# Fitting a nanobody to a Comamonas HNH domain

A tryptophan sits in a proline-rich loop near the end of the target chain, offering a broad ring for a binder to lean against. The target is an HNH domain-containing protein from Comamonas, possibly just one domain of it, and the binder is a nanobody. Every structure and every effect on binding here is computed, not measured.

Target: MYPLQTLRKSAFKAQNGCCFYCSLPMWENNDQAAFACRFKIPKKLTPWCQSTAEHLRAQQDGGKDVRENIAAACRFCNTKRHQGRTDRAPSPEQYRARIQRLVAQGKWHPALPALTASGWPSPMRLTHRR

Starting nanobody: QVQLQESGGGLVQAGGSLRLSCAAAGRTFLIHLMGWFRQAPGKEREFVGTMILVLGRAYYADSVKGRFIISRDNAKNTVYLQMNSLKPEDTAVYYCAASTKLSSLPEDYDYWGQGTQVTVSS

Structure prediction before any mutation:
Amino acid sequence: MYPLQTLRKSAFKAQNGCCFYCSLPMWENNDQAAFACRFKIPKKLTPWCQSTAEHLRAQQDGGKDVRENIAAACRFCNTKRHQGRTDRAPSPEQYRARIQRLVAQGKWHPALPALTASGWPSPMRLTHRR
Amino acid sequence: QVQLQESGGGLVQAGGSLRLSCAAAGRTFLIHLMGWFRQAPGKEREFVGTMILVLGRAYYADSVKGRFIISRDNAKNTVYLQMNSLKPEDTAVYYCAASTKLSSLPEDYDYWGQGTQVTVSS
Repeated sequence: MYPLQTLRKSAFKAQNGCCFYCSLPMWENNDQAAFACRFKIPKKLTPWCQSTAEHLRAQQDGGKDVRENIAAACRFCNTKRHQGRTDRAPSPEQYRARIQRLVAQGKWHPALPALTASGWPSPMRLTHRR
Repeated sequence: QVQLQESGGGLVQAGGSLRLSCAAAGRTFLIHLMGWFRQAPGKEREFVGTMILVLGRAYYADSVKGRFIISRDNAKNTVYLQMNSLKPEDTAVYYCAASTKLSSLPEDYDYWGQGTQVTVSS
């Protein structure tokens, strides 16, 4: 059995530091202050951007602490998924599709306005020319 | 970990329209950009446009801006390229590409489709 923190860190690396659900950047470990500075995010909002271990199949439904069941999700997405109704919980894919649609409308994540104001994401501003 | 399949290529007269599709399968949560490149015979592969999937925001090469439109269907993990006002110089093999990074550099596109031929006759 792997520690849940180890599984989270592995998922975080595989996902290039972006949330499984909303695709926004996350921070982990002791990088909170650097993250807030880089993205111009108010310090009070950065806890919502913290990487957490997300069980794709919930533990109460028999989900195990194994690599294939653990994704890295920001605290906001993880918290909201587990605070809703439990009698008709959407699949991880359905939940992700809903969140992606809301984020595309400029909604959902509290840090999204600050992130976009800081210029994230900026794929056209690359200096690697040949 | 991610597979891309293009469709919708073909022959069309100048001034016409064509719509390409790119379906993504596999671990699609890893990709952050889906876009299009093209390669004409004897030329290097050239950027056409890309979409930042999370924001639904598209960016285009100057040569196609205003004529080509990228859109997506989140439910199907599919990105489209609507090509309007086609010109003979748009003739090329069109490739769908996806990146796991928020970068527009061609070398940062990790996944590529097999390509679909678009031919614009004069």

Numbering is sequential along each chain, with no antibody scheme. The tryptophan is the target's W120, and the starting binder meets it with V54 in CDR2 and L102 in CDR3. Each mutant is built on the best design so far, the working design, and compared with it.

## 1. V54S and L102E

Predicted affinity for the V54S/L102E mutant falls sharply. Binder V54 starts against the target's S23, V103 and W120, and L102 also touches W120. With both made polar, no reliable binding mode emerges. Losing nonpolar cover on the tryptophan is a plausible cause, and the starting design stays.

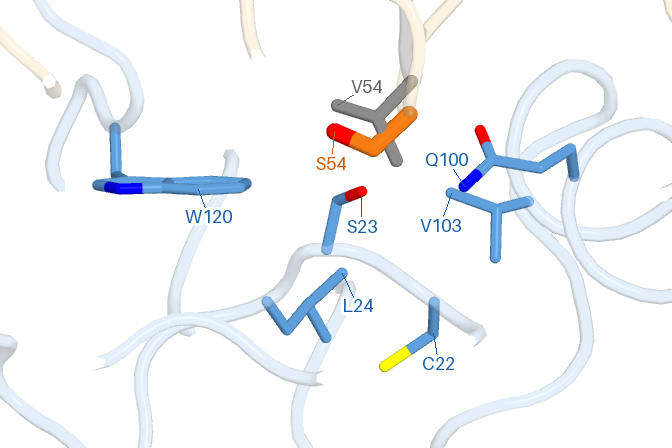
V54S near target S23, V103 and W120, with the old side chain gray, the new one orange and target residues blue. Dashes in these pictures mark polar contacts in a single prediction; the text goes by what most predictions agree on, which may be fewer bonds.

## 2. S104T and L105F

Following S104T and L105F, the binder is expected to hold about as tightly as before. In CDR3, residue 104 moves from target L126 to M124, and residue 105 trades a graze of L126 for contact with T127. Binder L102 loses W120. The contacts seem merely redistributed, and neither swap is kept.

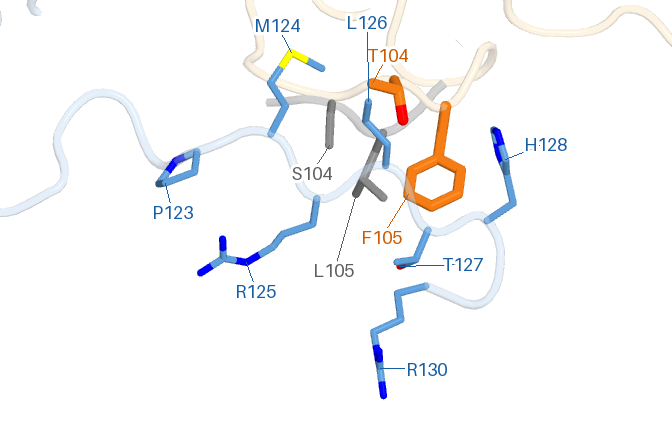
S104T and L105F beside target M124, L126 and T127.

## 3. V54A and G56T

According to the prediction, V54A and G56T make the binder worse at holding the target. Alanine only skims the target patch that valine fills, and T56 just reaches A104. Binder L55 gains W120 and R72 hydrogen-bonds to Q100, but F29 loses R96 and L102 loses W120. An underfilled patch may be the cost, and the pair is dropped.

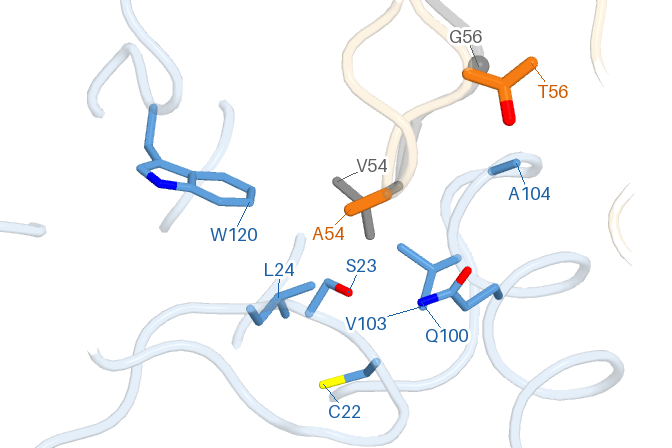
V54A and G56T near target S23, V103, A104 and W120.

## 4. F29L and L55I

With F29L and L55I, the modelled binder is much looser than the working design. Its F29, in CDR1, normally lies against target Q15, F20 and R96, and its L55 against P121. The mutant has no dependable placement. Either the missing ring or the altered branching could be responsible, and both swaps are discarded.

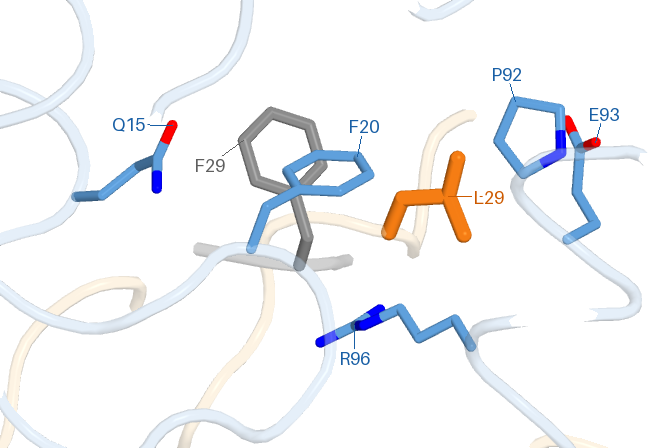
F29L near target Q15, F20 and R96.

## 5. F29W and L102P

Bearing F29W and L102P, the binder is predicted to bind more strongly. W29 keeps the target's F20 and R96, though not Q15, and P102 keeps W120 while adding C18. Binder H32 also gains S23, and L55 gains T116. A broader ring and a stiffer CDR3 could each help, and this becomes the working design.

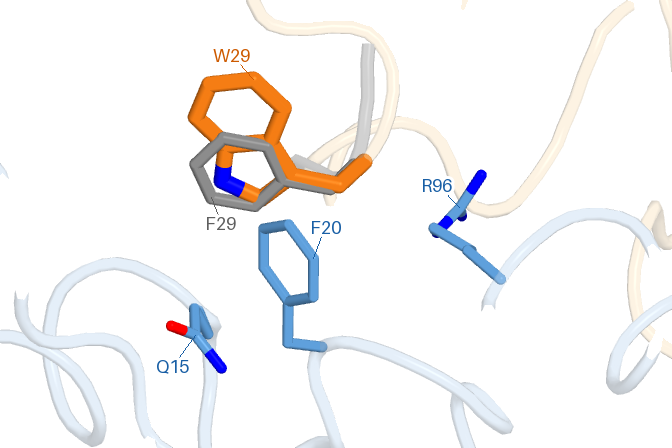
F29W beside target Q15, F20 and R96.

## 6. P102N and P106K

Predicted affinity goes down with P102N and P106K. N102 gives up the proline's hold on target C18 and W120, only brushing W120 and S122, and K106 lets go of L126. The binder shifts, and its framework F47 loses L126 too. Both prolines probably suit these nonpolar neighbours better, so they stay.

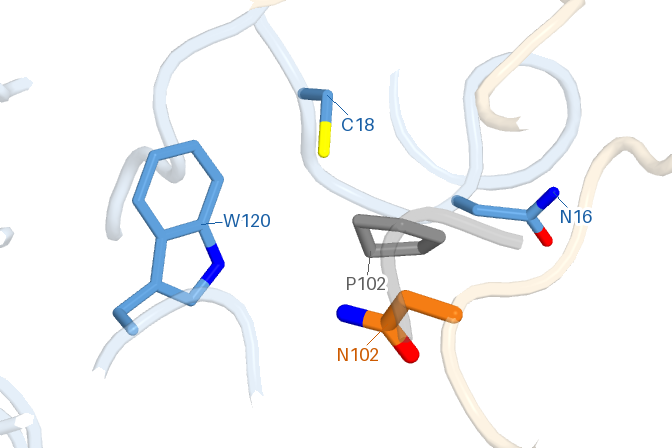
P102N near target N16, C18 and W120.

## 7. G56E and E107A

Following G56E and E107A, the binder is expected to grip more tightly. E56 settles against target A104, which glycine hardly reaches, while A107 gives up a faint contact with R129. Binder R72 hydrogen-bonds to Q100, despite nearing the like-charged R96, and the contacts of H32 with S23 and L55 with T116 disappear. The added contacts may outweigh the losses, and both swaps carry forward.

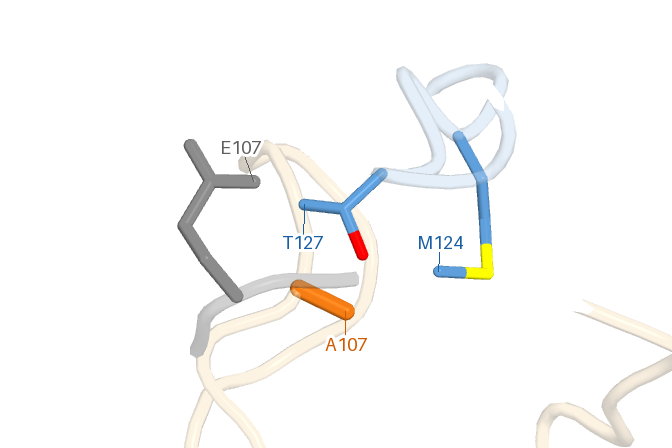
E107A near target M124 and T127, with the old binder laid onto the new pose.

## 8. W29F and H32K

According to the prediction, W29F and H32K make the binder far worse at holding on. In the working design, W29 touches target Q15, F20 and R96, and H32 touches C18. The mutant finds no convincing pose and is dropped. Since the starting design docks with F29, suspicion falls on burying a charged lysine by C18, though that swap is not tested alone.

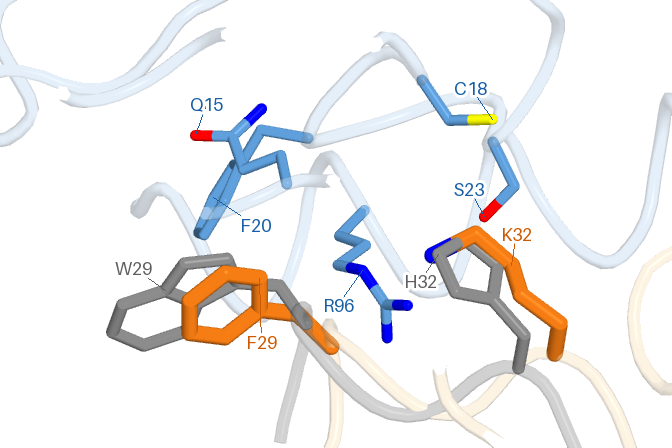
W29F and H32K near target Q15, C18, F20 and R96.

## 9. H32I and T50F

With H32I and T50F, the computed result is a looser binder. I32 still touches target C18, F50 moves from M124 to L126, and binder V54 even gains Q100 and a backbone hydrogen bond with A104. These contacts do not explain the decline. The working design is unchanged.

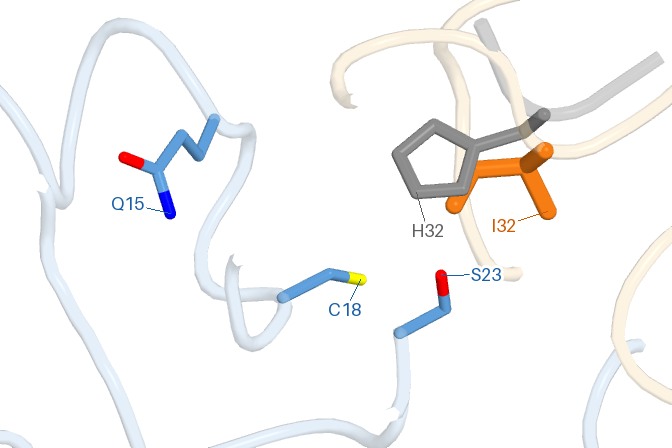
H32I beside target Q15, C18 and S23.

## 10. W29R and V54I

Bearing W29R and V54I, the binder is predicted to bind much less strongly. R29 keeps target F20 and R96 but loses Q15 and sets positive charge beside R96. I54 adds Q100 and V103, yet the pose shifts, and binder T50 loses M124 and L55 loses P121. Repulsion, crowding or both may be at work, and the pair is rejected.

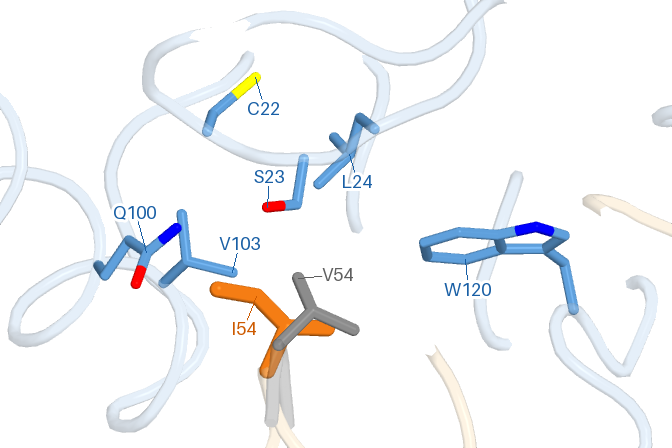
V54I among target S23, Q100, V103 and W120.

## 11. L30S and Y59W

Predicted affinity drops steeply for L30S with Y59W. Serine abandons the leucine's contact with target Q15, and W59 touches P123 instead of the tyrosine's M124 and L126. Binder V54 also comes off W120. CDR1 and CDR2 both seem less well seated, and neither swap survives.

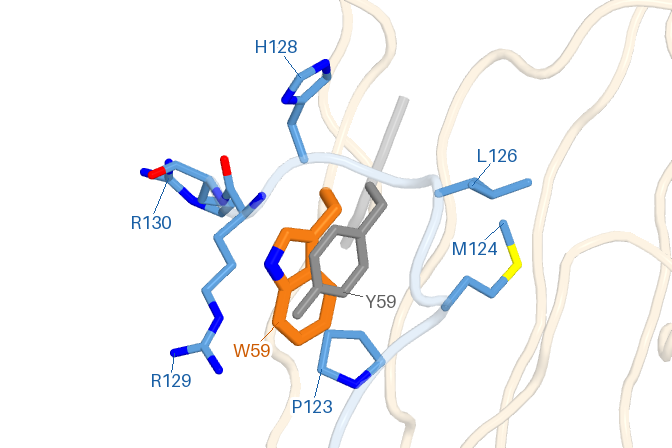
Y59W near target P123, M124 and L126.

## 12. L33T and S103V

Following L33T and S103V, the binder is expected to hold far less tightly. Residue 33 has no lasting target contact either way. V103 of the binder leaves target P121 and only grazes M124, while W29 loses Q15. Such modest changes hardly explain so large a fall, which might involve the nanobody's own packing. The mutant is set aside.

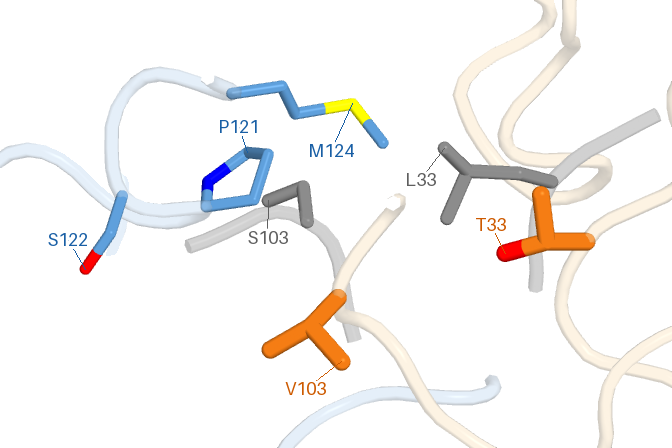
S103V and L33T, with target P121, S122 and M124.

## 13. L30F and Y59E

According to the prediction, L30F and Y59E leave the binder much worse at holding the target. F30 keeps target Q15, while E59 keeps M124 but loses L126. Binder W29 comes off Q15, and V54 trades W120 for Q100. A carboxylate is probably a poor replacement for a ring beside methionine and leucine, and the working design stands.

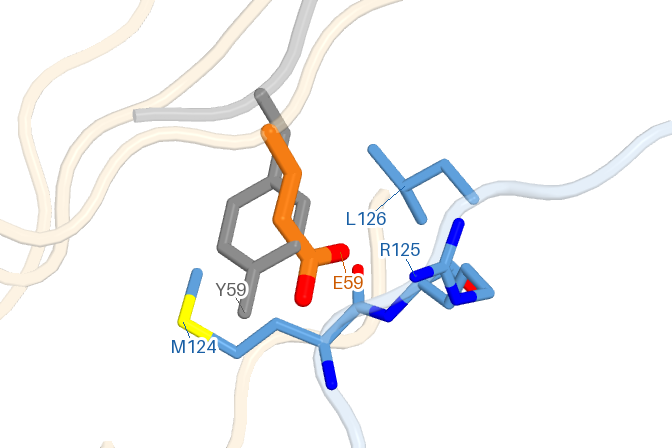
Y59E beside target M124, R125 and L126.

## 14. I52L and T100Y

With I52L and T100Y, the modelled binder is looser. L52 touches target P121 just as isoleucine does, but Y100 loses the threonine's backbone hydrogen bond to N16, and binder T50 loses M124. The broken bond is the more visible suspect. Both swaps are dropped.

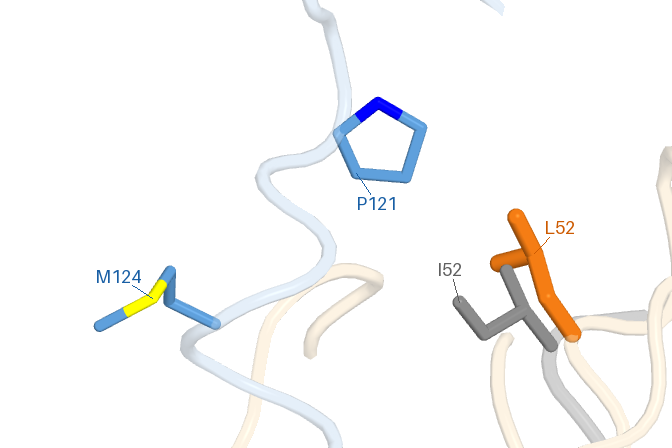
I52L near target P121 and M124.

## 15. L30F and S103D

Bearing L30F and S103D, the binder is predicted to bind less strongly. F30 adds target A14 to Q15, but D103 only skims the stretch from W120 to S122. Despite gains elsewhere, including a backbone hydrogen bond from binder V54 to A104, W29 loses Q15, V54 loses W120 and L55 loses P121. The first two losses recur in both L30F mutants, hinting that this ring unsettles the fit. Neither swap is kept.

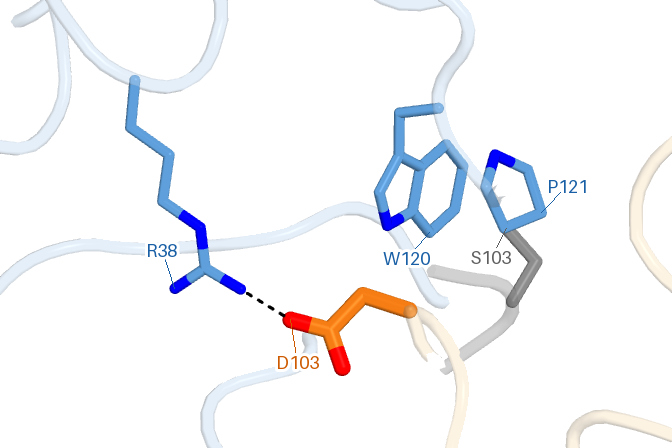
S103D near target R38, W120 and P121, with the old binder laid onto the new pose.

## 16. V54P and Y59V

Predicted affinity for the V54P/Y59V mutant goes down a long way. The swaps replace the binder's partners for target S23 and W120 and for M124 and L126, and no trustworthy complex forms. Proline may distort CDR2, and valine may be too short to stand in for tyrosine. The working design remains.

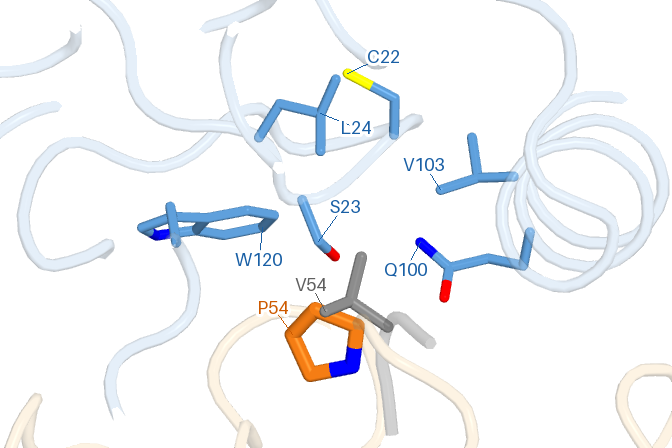
V54P near target S23, V103 and W120, with the mutant laid onto the earlier design's pose.

## 17. T28Y and S103Y

Following T28Y and S103Y, the binder is expected to bind more tightly. Y28 lies against target R96, which threonine only grazes, and Y103 spans W120 as well as P121. Binder H32 gains a hydrogen bond to the Q15 backbone, L55 gains W120 and N74 gains A97, while W29 loses R96 and T50 loses M124. Aromatic rings suit arginine, proline and tryptophan neighbours, so either tyrosine could contribute. This becomes the working design.

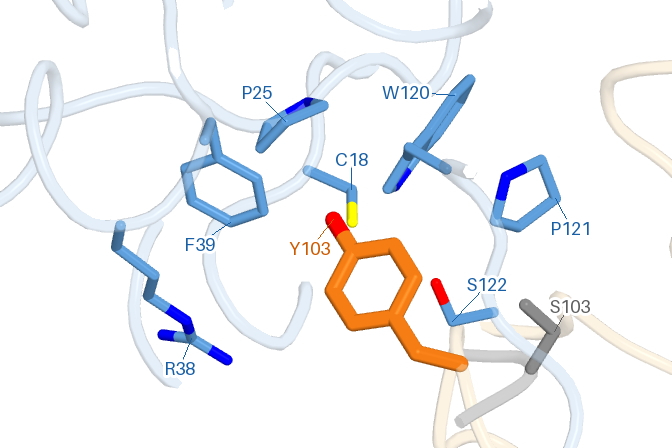
S103Y beside target P25, W120 and P121.

## 18. R57I and P106D

According to the prediction, R57I and P106D make the binder no better or worse at holding the target. I57 turns the arginine's glancing contacts into a firmer one with target P121, while D106 leaves L126 and just brushes T127. Binder W29 regains R96. Gains and losses may cancel, and the pair is not adopted.

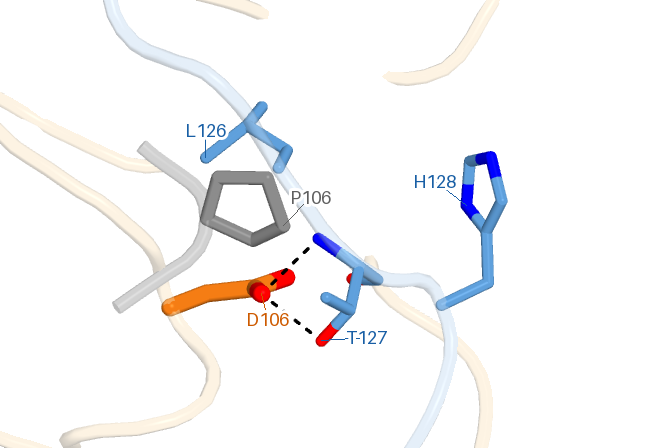
P106D near target L126, T127 and H128, with the old binder laid onto the new pose.

## What the target wants

The best design is mutant 17, carrying T28Y, F29W, G56E, L102P, S103Y and E107A. Its predicted binding is far better than the start's, and its interface is modelled with confidence.

Final nanobody: QVQLQESGGGLVQAGGSLRLSCAAAGRYWLIHLMGWFRQAPGKEREFVGTMILVLERAYYADSVKGRFIISRDNAKNTVYLQMNSLKPEDTAVYYCAASTKPYSLPADYDYWGQGTQVTVSS

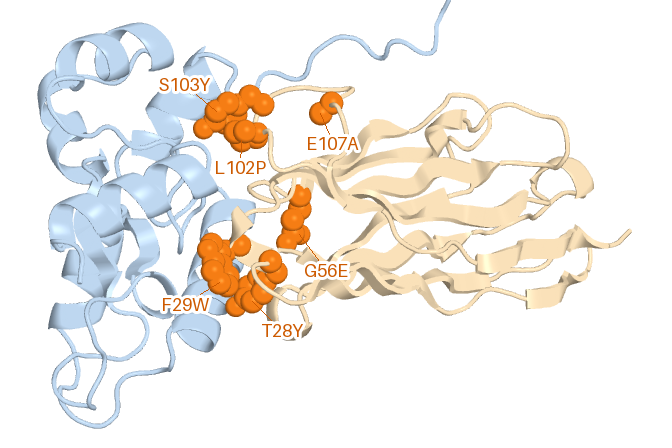
The final complex, with the target pale blue, the binder pale orange and side chains that differ from the start as orange spheres.

Because the swaps come in pairs, preferences at single positions are inferences. Around the target's W120 and P121, the predictions favor nonpolar and aromatic cover from binder I52, V54, L55 and Y103. Valine looks the best fit at 54, where every replacement belongs to a losing mutant. Further along that target loop, binder Y59 and L105 meet P123, while F47 and P106 meet L126.

Against the target's Q15, F20 and R96, the predictions favor rings at binder positions 28 and 29, with leucine at 30. Near target N16 and C18, they favor compact P102 and the hydrogen bonds of H32 and T100. Binder E56, R72 and N74 complete the interface along the helix bearing A97, Q100 and A104.

The predictions argue against positive charge at binder positions 29 and 32, polar replacements at 54 and 102, valine or aspartate at 103, and giving up the tyrosine at 59. Bulk alone is not enough, since mutants with larger side chains at 30, 50, 54, 59 and 100 all fare worse.